# Fitting a nanobody to a Listeria DUF4440 protein

A loop leucine stands out on the DUF4440 domain-containing protein from Listeria: the starting nanobody reaches it from both CDR1 and CDR3. The site also offers a hydrophobic patch and several basic side chains.

Target: MTSRNNYFYQLEKTHLNAENRTTMDEILNLLDDDFMEFGKSGKKTYKSDYLNITLPADQYEIFDFKSHSLDANSHLTTYTLVNHTTNETTLRSSVWKNRKGSWKLYFHQGTLIKS

Starting nanobody: EVKLVESGGGLVQPGGSLRLSCAASGRITSNSPMGWYRQTPGKQRDLVAGINGGGSTNYGDSVKGRFTISRDNTKNTVYLQMNSLKPEDTAVYYCAAADPDQPGIVRVDYWGQGTQVTVSS

This is the structural model for those sequences.
């Protein structure tokens, strides 16, 4: 039996393009219409900021993944993310919302871990 | 504050070459994905070439084999070598950059002001 933790882990892998096969159509379908992200630089990003063809992606790996049900339609994920391209490590959080049986990424934030 | 300053545009005959440069400042570092887009009037900006911090590149289909993107991390500068230019390459070319460490599909966060390339006899 696949746990709810594994379900959100797979959604997060799709969002992160962790296997380098996420398409633009897949990411746009995954994002909530009200999606917002706080980048580690303090920049805000919205769903409307996505382009059809993007710059080359980095290589990422997830560690310490945790999934928390907030209510029937809201879910929090937290994890450590290693960027193998830049050798940086960040802490990440995402809020997911259930929209008529489909889970959408509502909010994402990254925080740089300094050494 | 981020600034992207393009140079190297101009008028060139078909079959000719140009080299575009984009110098980046502010939080844009050697880890930042960078690239070039182009736009003709009334159309969306199209990818020409991109490069990430690890040296991985991508190209628009219409320029593969003719254009080469490279970067000089000591100068925080990206280059676009444009060979075998055709009239359909005529456009405003924009330098593009993303904040470093953007998981997933990389979004363009910063644009230059653009430099005109005109391929005409």
């Amino acid at each position: 039996m696949t746990s709810r933790n594994n379900y959100f882990y797979q959604l997060e892998k799709t969002h992160l393009n962790a296997e380098n096969r996420t398409t633009m159509d897949e990411i746009l379908n995954l994002l909530d219409d009200d999606f917002m992200e706080f980048g580690k630089s303090g920049k805000k990003t919205y769903k409307s900021d996505y382009l059809n063809i993007t710059l080359p992606a980095d290589q990422y790996e997830i560690f310490d993944f945790k999934s928390h049900s907030l209510d029937a339609n809201s879910h929090l994920t937290t994890y450590t993310l290693v960027n193998h391209t830049t050798n940086e490590t960040t802490l990440r959080s995402s809020v997911w919302k259930n929209r008529k049986g489909s889970w959408k990424l509502y909010f994402h934030q990254g925080t740089l871990i300094k050494s | 504050e981020v600034k992207l300053v393009e140079s190297g545009g101009g008028l060139v005959q078909p079959g000719g070459s140009l080299r575009l440069s984009c110098a980046a400042s502010g939080r844009i570092t050697s880890n930042s994905p960078m690239g070039w887009y182009r736009q003709t009037p009334g159309k969306q900006r199209d990818l020409v070439a991109g490069i990430n911090g690890g040296g991985s590149t991508n190209y628009g289909d219409s320029v593969k084999g003719r254009f080469t993107i490279s970067r000089d991390n000591t100068k925080n500068t990206v280059y676009l070598q444009m060979n075998s230019l055709k009239p359909e390459d005529t456009a405003v070319y924009y330098c593009a950059a993303a904040d470093p460490d953007q998981p997933g599909i990389v979004r363009v966060d910063y644009w230059g002001q653009g430099t005109q390339v005109t391929v005409s006899s």

All structures here are modeled, and every verdict on binding is a prediction drawn from them, not a measurement. Numbering is sequential along each chain, with no antibody scheme. Each variant carries one binder substitution and is compared with the parent, the best design so far.

## D101E

Problem: What happens when Asp101 in CDR3 grows by one methylene?

Solution: Predicted affinity holds about level, and the parent stays. Aspartate forms salt bridges with target Lys40 and Arg92 and hydrogen bonds with Tyr60 and Asn83, but sits near acidic Glu88. Glutamate instead lies along Gly39 to Ser41, bonding to the Lys40 backbone, an apparently even trade.

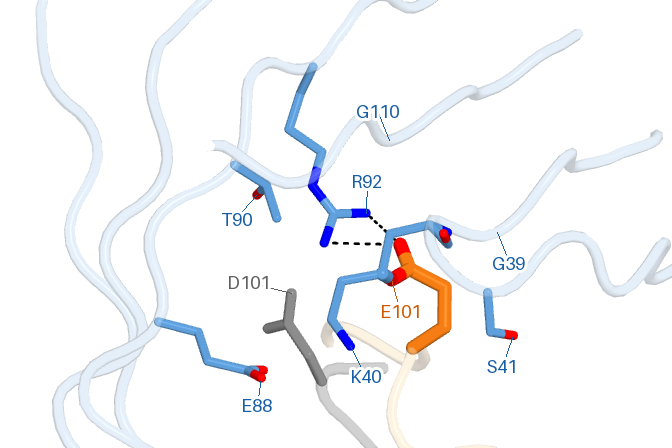
D101E near target Lys40, Glu88 and Arg92, with the old side chain gray, the new one orange and target residues blue. The close-ups each come from a single predicted structure, whose polar contacts are dashed; the text follows the consensus of the predictions, so the two can differ.

## N52F

Problem: How does phenylalanine fare in place of Asn52 in CDR2?

Solution: Predicted affinity falls sharply. Asparagine rests on target Pro56 and hydrogen-bonds to the Ala57 backbone. A phenyl ring cannot make that bond, though the variant has no reliable pose to confirm this explanation.

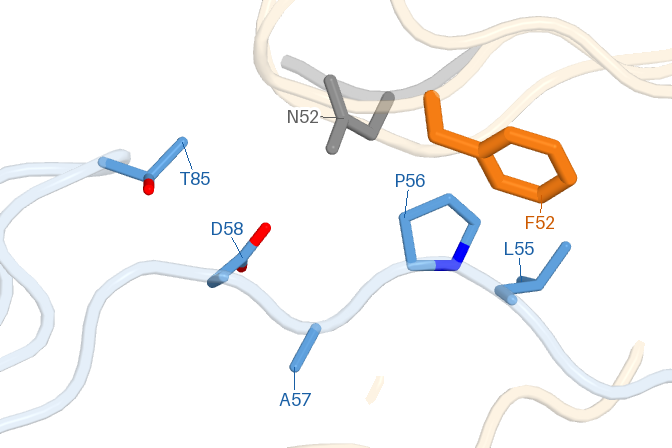
N52F beside target Pro56 and Ala57.

## D101Y

Problem: What if Asp101 becomes tyrosine?

Solution: Predicted affinity falls. Tyrosine lies against target Lys40, Glu88 and Leu112, and its backbone bonds to Arg92. This probably fails to repay the lost salt bridges, and binder Val108 also leaves target Leu55.

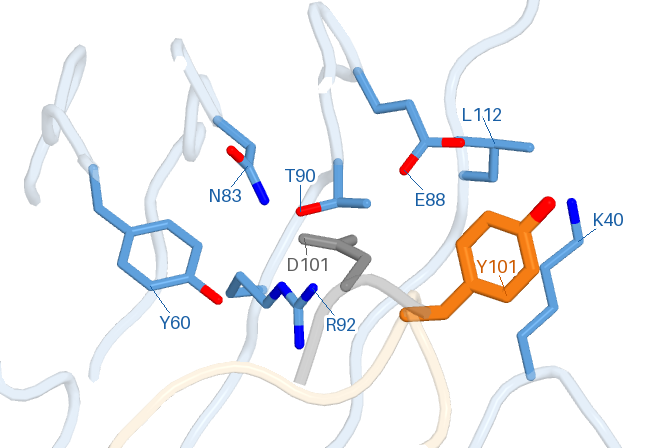
D101Y among target Lys40, Glu88, Arg92 and Leu112.

## P33A

Problem: What follows from replacing Pro33 in CDR1 with alanine?

Solution: Predicted affinity rises, and Ala33 is kept. Both residues touch target Leu55, so the benefit may be indirect. CDR3 gains contacts with target Gly39, Lys40 and Lys43, while binder Asp101 gives up its bonds to Tyr60 and Asn83 but escapes Glu88's negative charge.

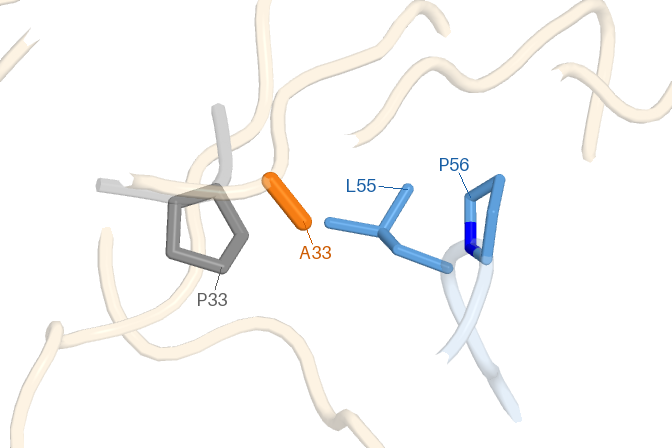
P33A beside target Leu55 and Pro56.

## G54P

Problem: How does proline compare with Gly54 in CDR2?

Solution: A steep fall in predicted affinity follows. Glycine only grazes target Thr85, and the variant cannot be placed with confidence. Proline may forbid a backbone shape the loop needs.

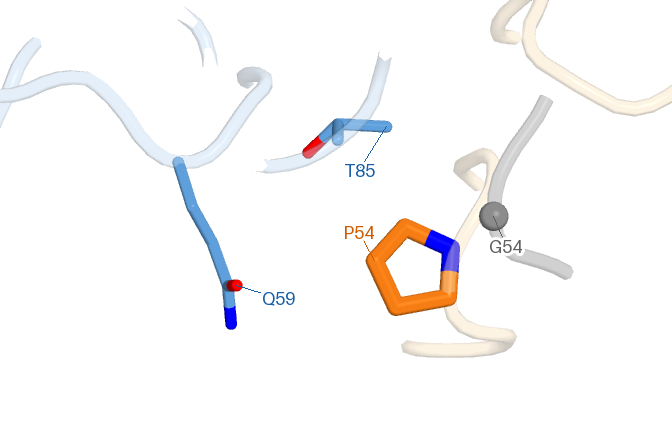
G54P near target Gln59 and Thr85.

## N58M

Problem: What does methionine do in place of Asn58 in CDR2?

Solution: Predicted affinity rises, making this the new parent. Asparagine touches target Pro56, whereas methionine reaches Leu55 too. Its longer, nonpolar chain plausibly covers this hydrophobic pair better.

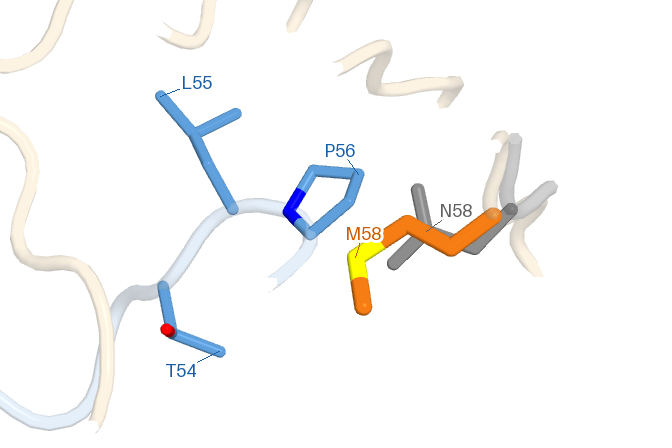
N58M beside target Leu55 and Pro56.

## P103D

Problem: What if Pro103 in CDR3 becomes aspartate?

Solution: Predicted affinity rises, so Asp103 carries forward. Proline leans on target Leu16 and Arg92, while aspartate meets Tyr60 and forms a salt bridge with Arg92. That pairing seems to outweigh repulsion from nearby target Glu37. Binder Val108 also gains a backbone hydrogen bond with target Ile53.

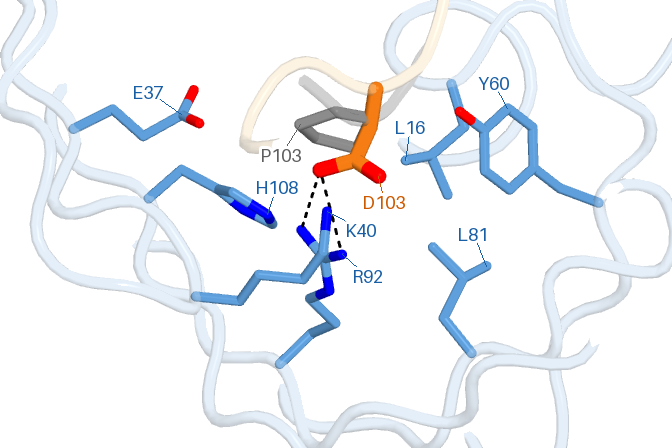
P103D among target Leu16, Glu37, Tyr60 and Arg92.

## I105H

Problem: How does histidine fare in place of Ile105 in CDR3?

Solution: Predicted affinity falls. Isoleucine nestles against target Thr22, Thr23, Met24 and Ile27. Histidine moves to the stretch from Leu55 to Asp58, taking over binder Val106's backbone bond with Leu55. Leaving the hydrophobic patch is a likely cost.

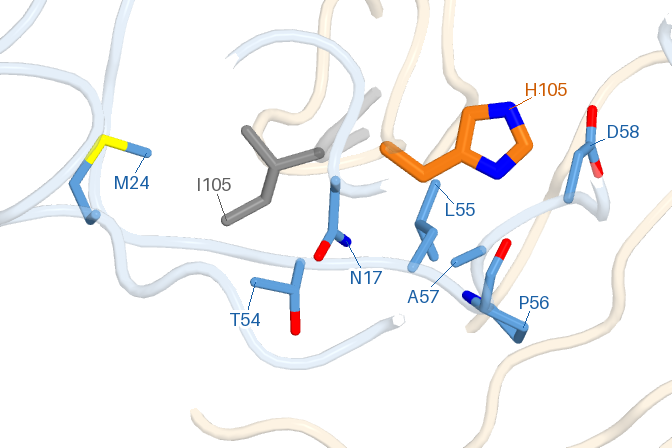
I105H with target Met24 and Leu55 through Asp58.

## G54N

Problem: What happens with asparagine at binder position 54?

Solution: Predicted affinity falls a long way, although asparagine touches target Thr85 more fully than glycine does. The contacts do not explain this. Since proline also fares badly, the loop may need glycine's backbone freedom.

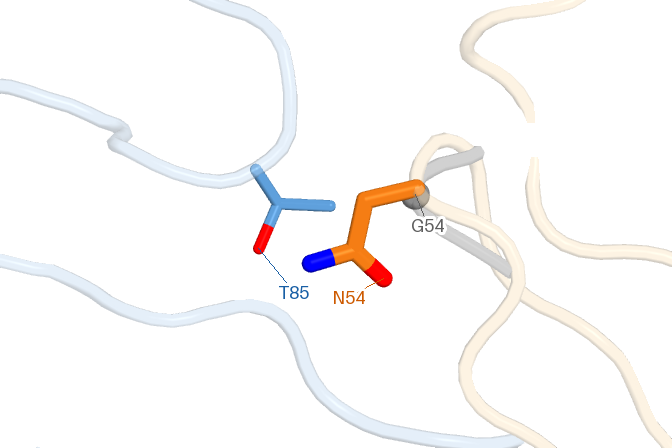
G54N beside target Thr85.

## D99Q

Problem: What comes of exchanging Asp99 in CDR3 for glutamine?

Solution: The fall in predicted affinity is large. Glutamine keeps the contact with target Lys43 and adds a hydrogen bond, but binder Asp101 shifts from target Gly42 and Lys43 toward Lys40. Losing a negative charge beside Lys43 may unsettle this network.

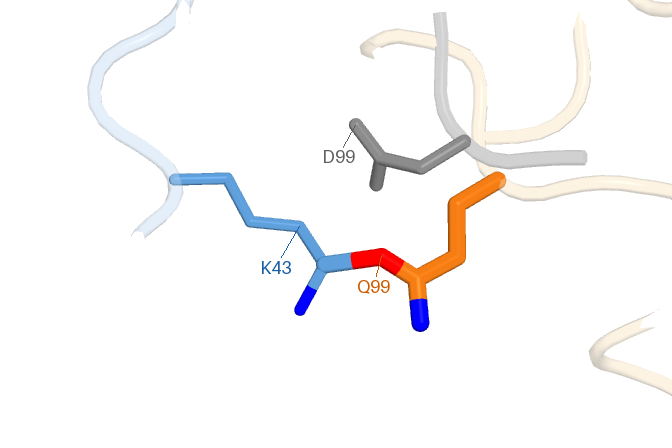
D99Q beside target Lys43.

## G50Q

Problem: What if Gly50 in CDR2 becomes glutamine?

Solution: Predicted affinity falls steeply. Glutamine presses on target Leu55 and Pro56, which glycine merely brushes. However, binder Asn52 loses its bond to Ala57 and binder Met58 leaves Leu55, suggesting crowding that new polar contacts elsewhere cannot offset.

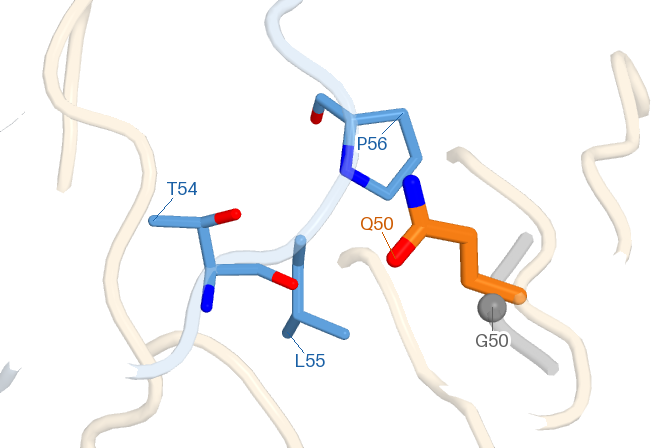
G50Q beside target Leu55 and Pro56.

## G104Y

Problem: How does tyrosine compare with Gly104 in CDR3?

Solution: Predicted affinity falls heavily. Where glycine skims the surface, tyrosine hydrogen-bonds to target His15 and Glu37 and meets Leu16, Tyr60 and His108. Its bulk may displace other anchors, since binder Arg27, Asp101 and Asp103 lose contacts with target Ser41, Gly42 and Tyr60, respectively.

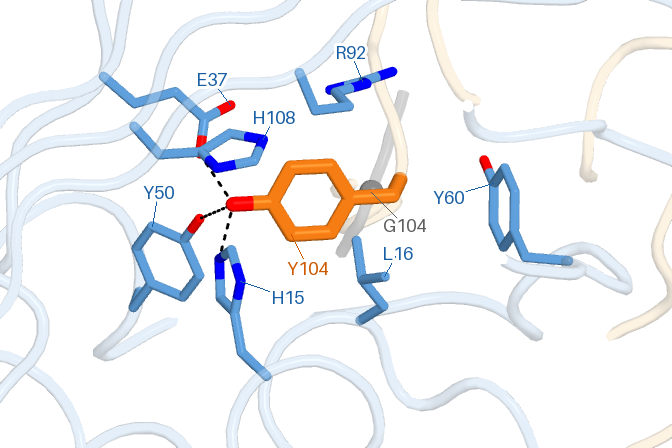
G104Y near target His15, Glu37 and Tyr60, with the old binder laid onto the new pose.

## G50Y

Problem: What does tyrosine do at binder position 50?

Solution: Predicted affinity falls far below the parent's. The ring covers more of target Leu55 and Pro56 than glycine does, but binder Ala33, Tyr37 and Asn52 lose contacts with that loop. As with glutamine, room appears to be lacking.

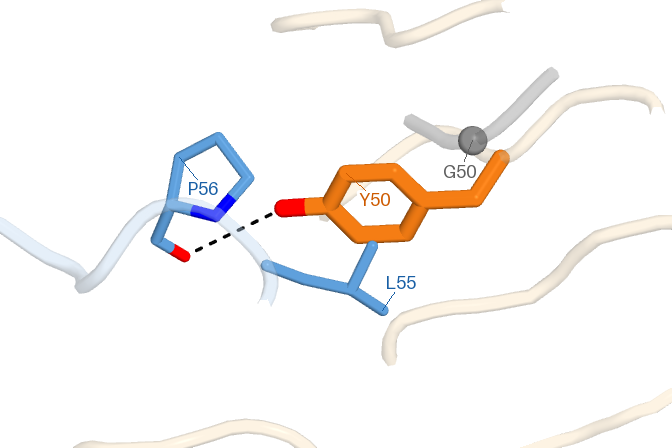
G50Y beside target Leu55 and Pro56.

## V106I

Problem: What happens when Val106 in CDR3 becomes isoleucine?

Solution: Predicted affinity rises, and Ile106 joins the parent. It retains valine's backbone bond to target Leu55 and its packing against Leu55 and Ala57, and also reaches Pro56. Binder Asp99 and Asp109 gain salt bridges with target Lys43, which may contribute, while binder Arg107 switches its hydrogen bond from target Tyr50 to the Asp49 backbone.

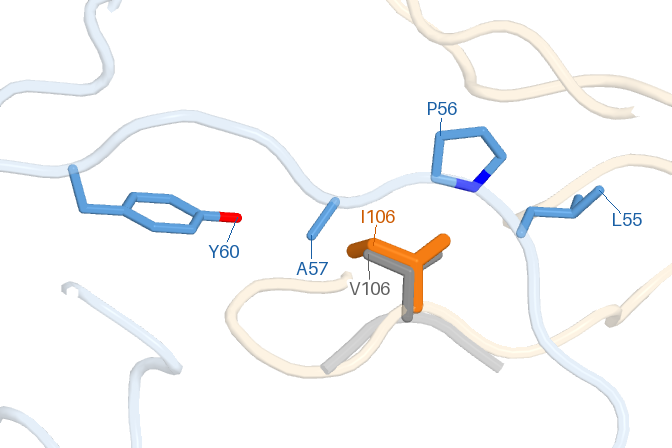
V106I beside target Leu55, Pro56 and Ala57.

## A96W

Problem: How does tryptophan fare in place of Ala96, at the base of CDR3?

Solution: Predicted affinity falls sharply. Alanine scarcely reaches target Leu55, and no dependable pose emerges with tryptophan. The large ring may disrupt the loop's footing.

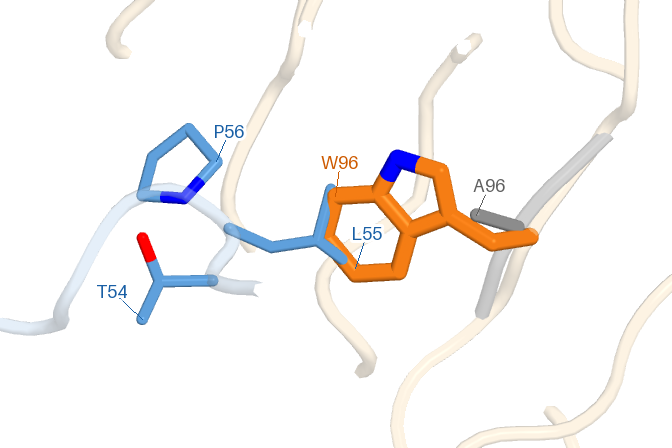
A96W near target Thr54, Leu55 and Pro56, with the variant laid onto the earlier design's pose.

## A97Y

Problem: What if neighboring Ala97 becomes tyrosine?

Solution: The result is a large fall in predicted affinity. Alanine lightly touches target Leu55, whereas tyrosine finds no lasting target contact. Binder Arg27 and Asp101 lose contacts along target Ser41 to Lys43, hinting at indirect distortion.

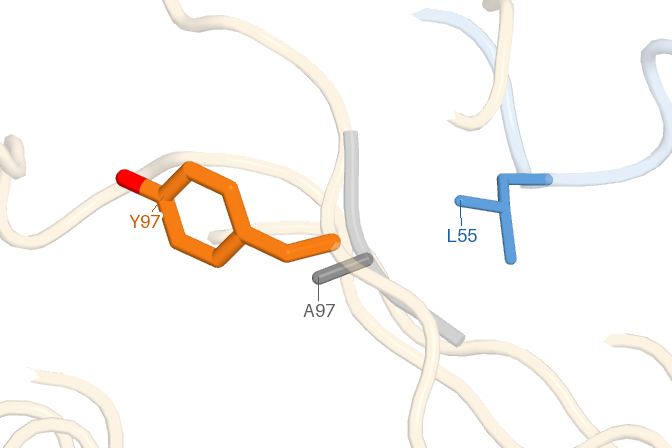
A97Y near target Leu55.

## What this target wants

The best design combines P33A/N58M/P103D/V106I, with a confidently modeled interface and predicted affinity far above the start.

Final nanobody: EVKLVESGGGLVQPGGSLRLSCAASGRITSNSAMGWYRQTPGKQRDLVAGINGGGSTMYGDSVKGRFTISRDNTKNTVYLQMNSLKPEDTAVYYCAAADPDQDGIIRVDYWGQGTQVTVSS

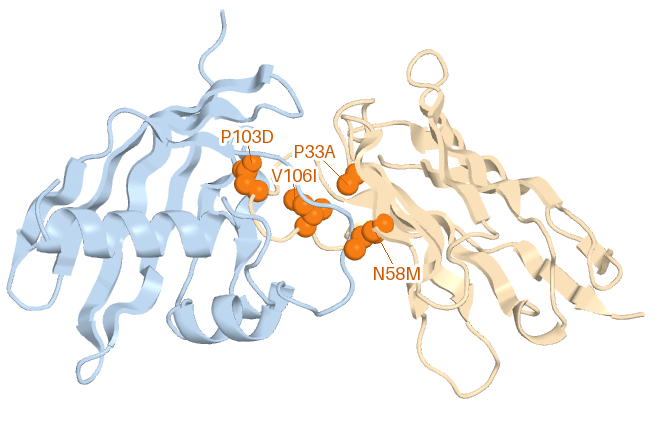
The final complex, with the target pale blue, the binder pale orange and the P33A/N58M/P103D/V106I side chains as orange spheres.

The predictions favor nonpolar side chains around the target loop from Ile53 to Ala57, supplied by binder Ala33, Met58, Ile106 and Val108. Binder Tyr37, Asn52 and the CDR3 backbone hydrogen-bond to that loop's backbone, while Ile105 covers the patch at target Met24 and Ile27.

They also favor acids facing the target's basic region: binder Asp99 and Asp109 at Lys43, Asp103 at Arg92, and Asp101 along Gly39 to Lys43. Glutamate at position 101 does about as well in the starting design.

They disfavor removing those charges at binder positions 99 and 101, placing phenylalanine at 52 or histidine at 105, and enlarging Gly50, Gly54, Ala96, Ala97 or Gly104. In these models, small residues that hardly touch the target are best left small.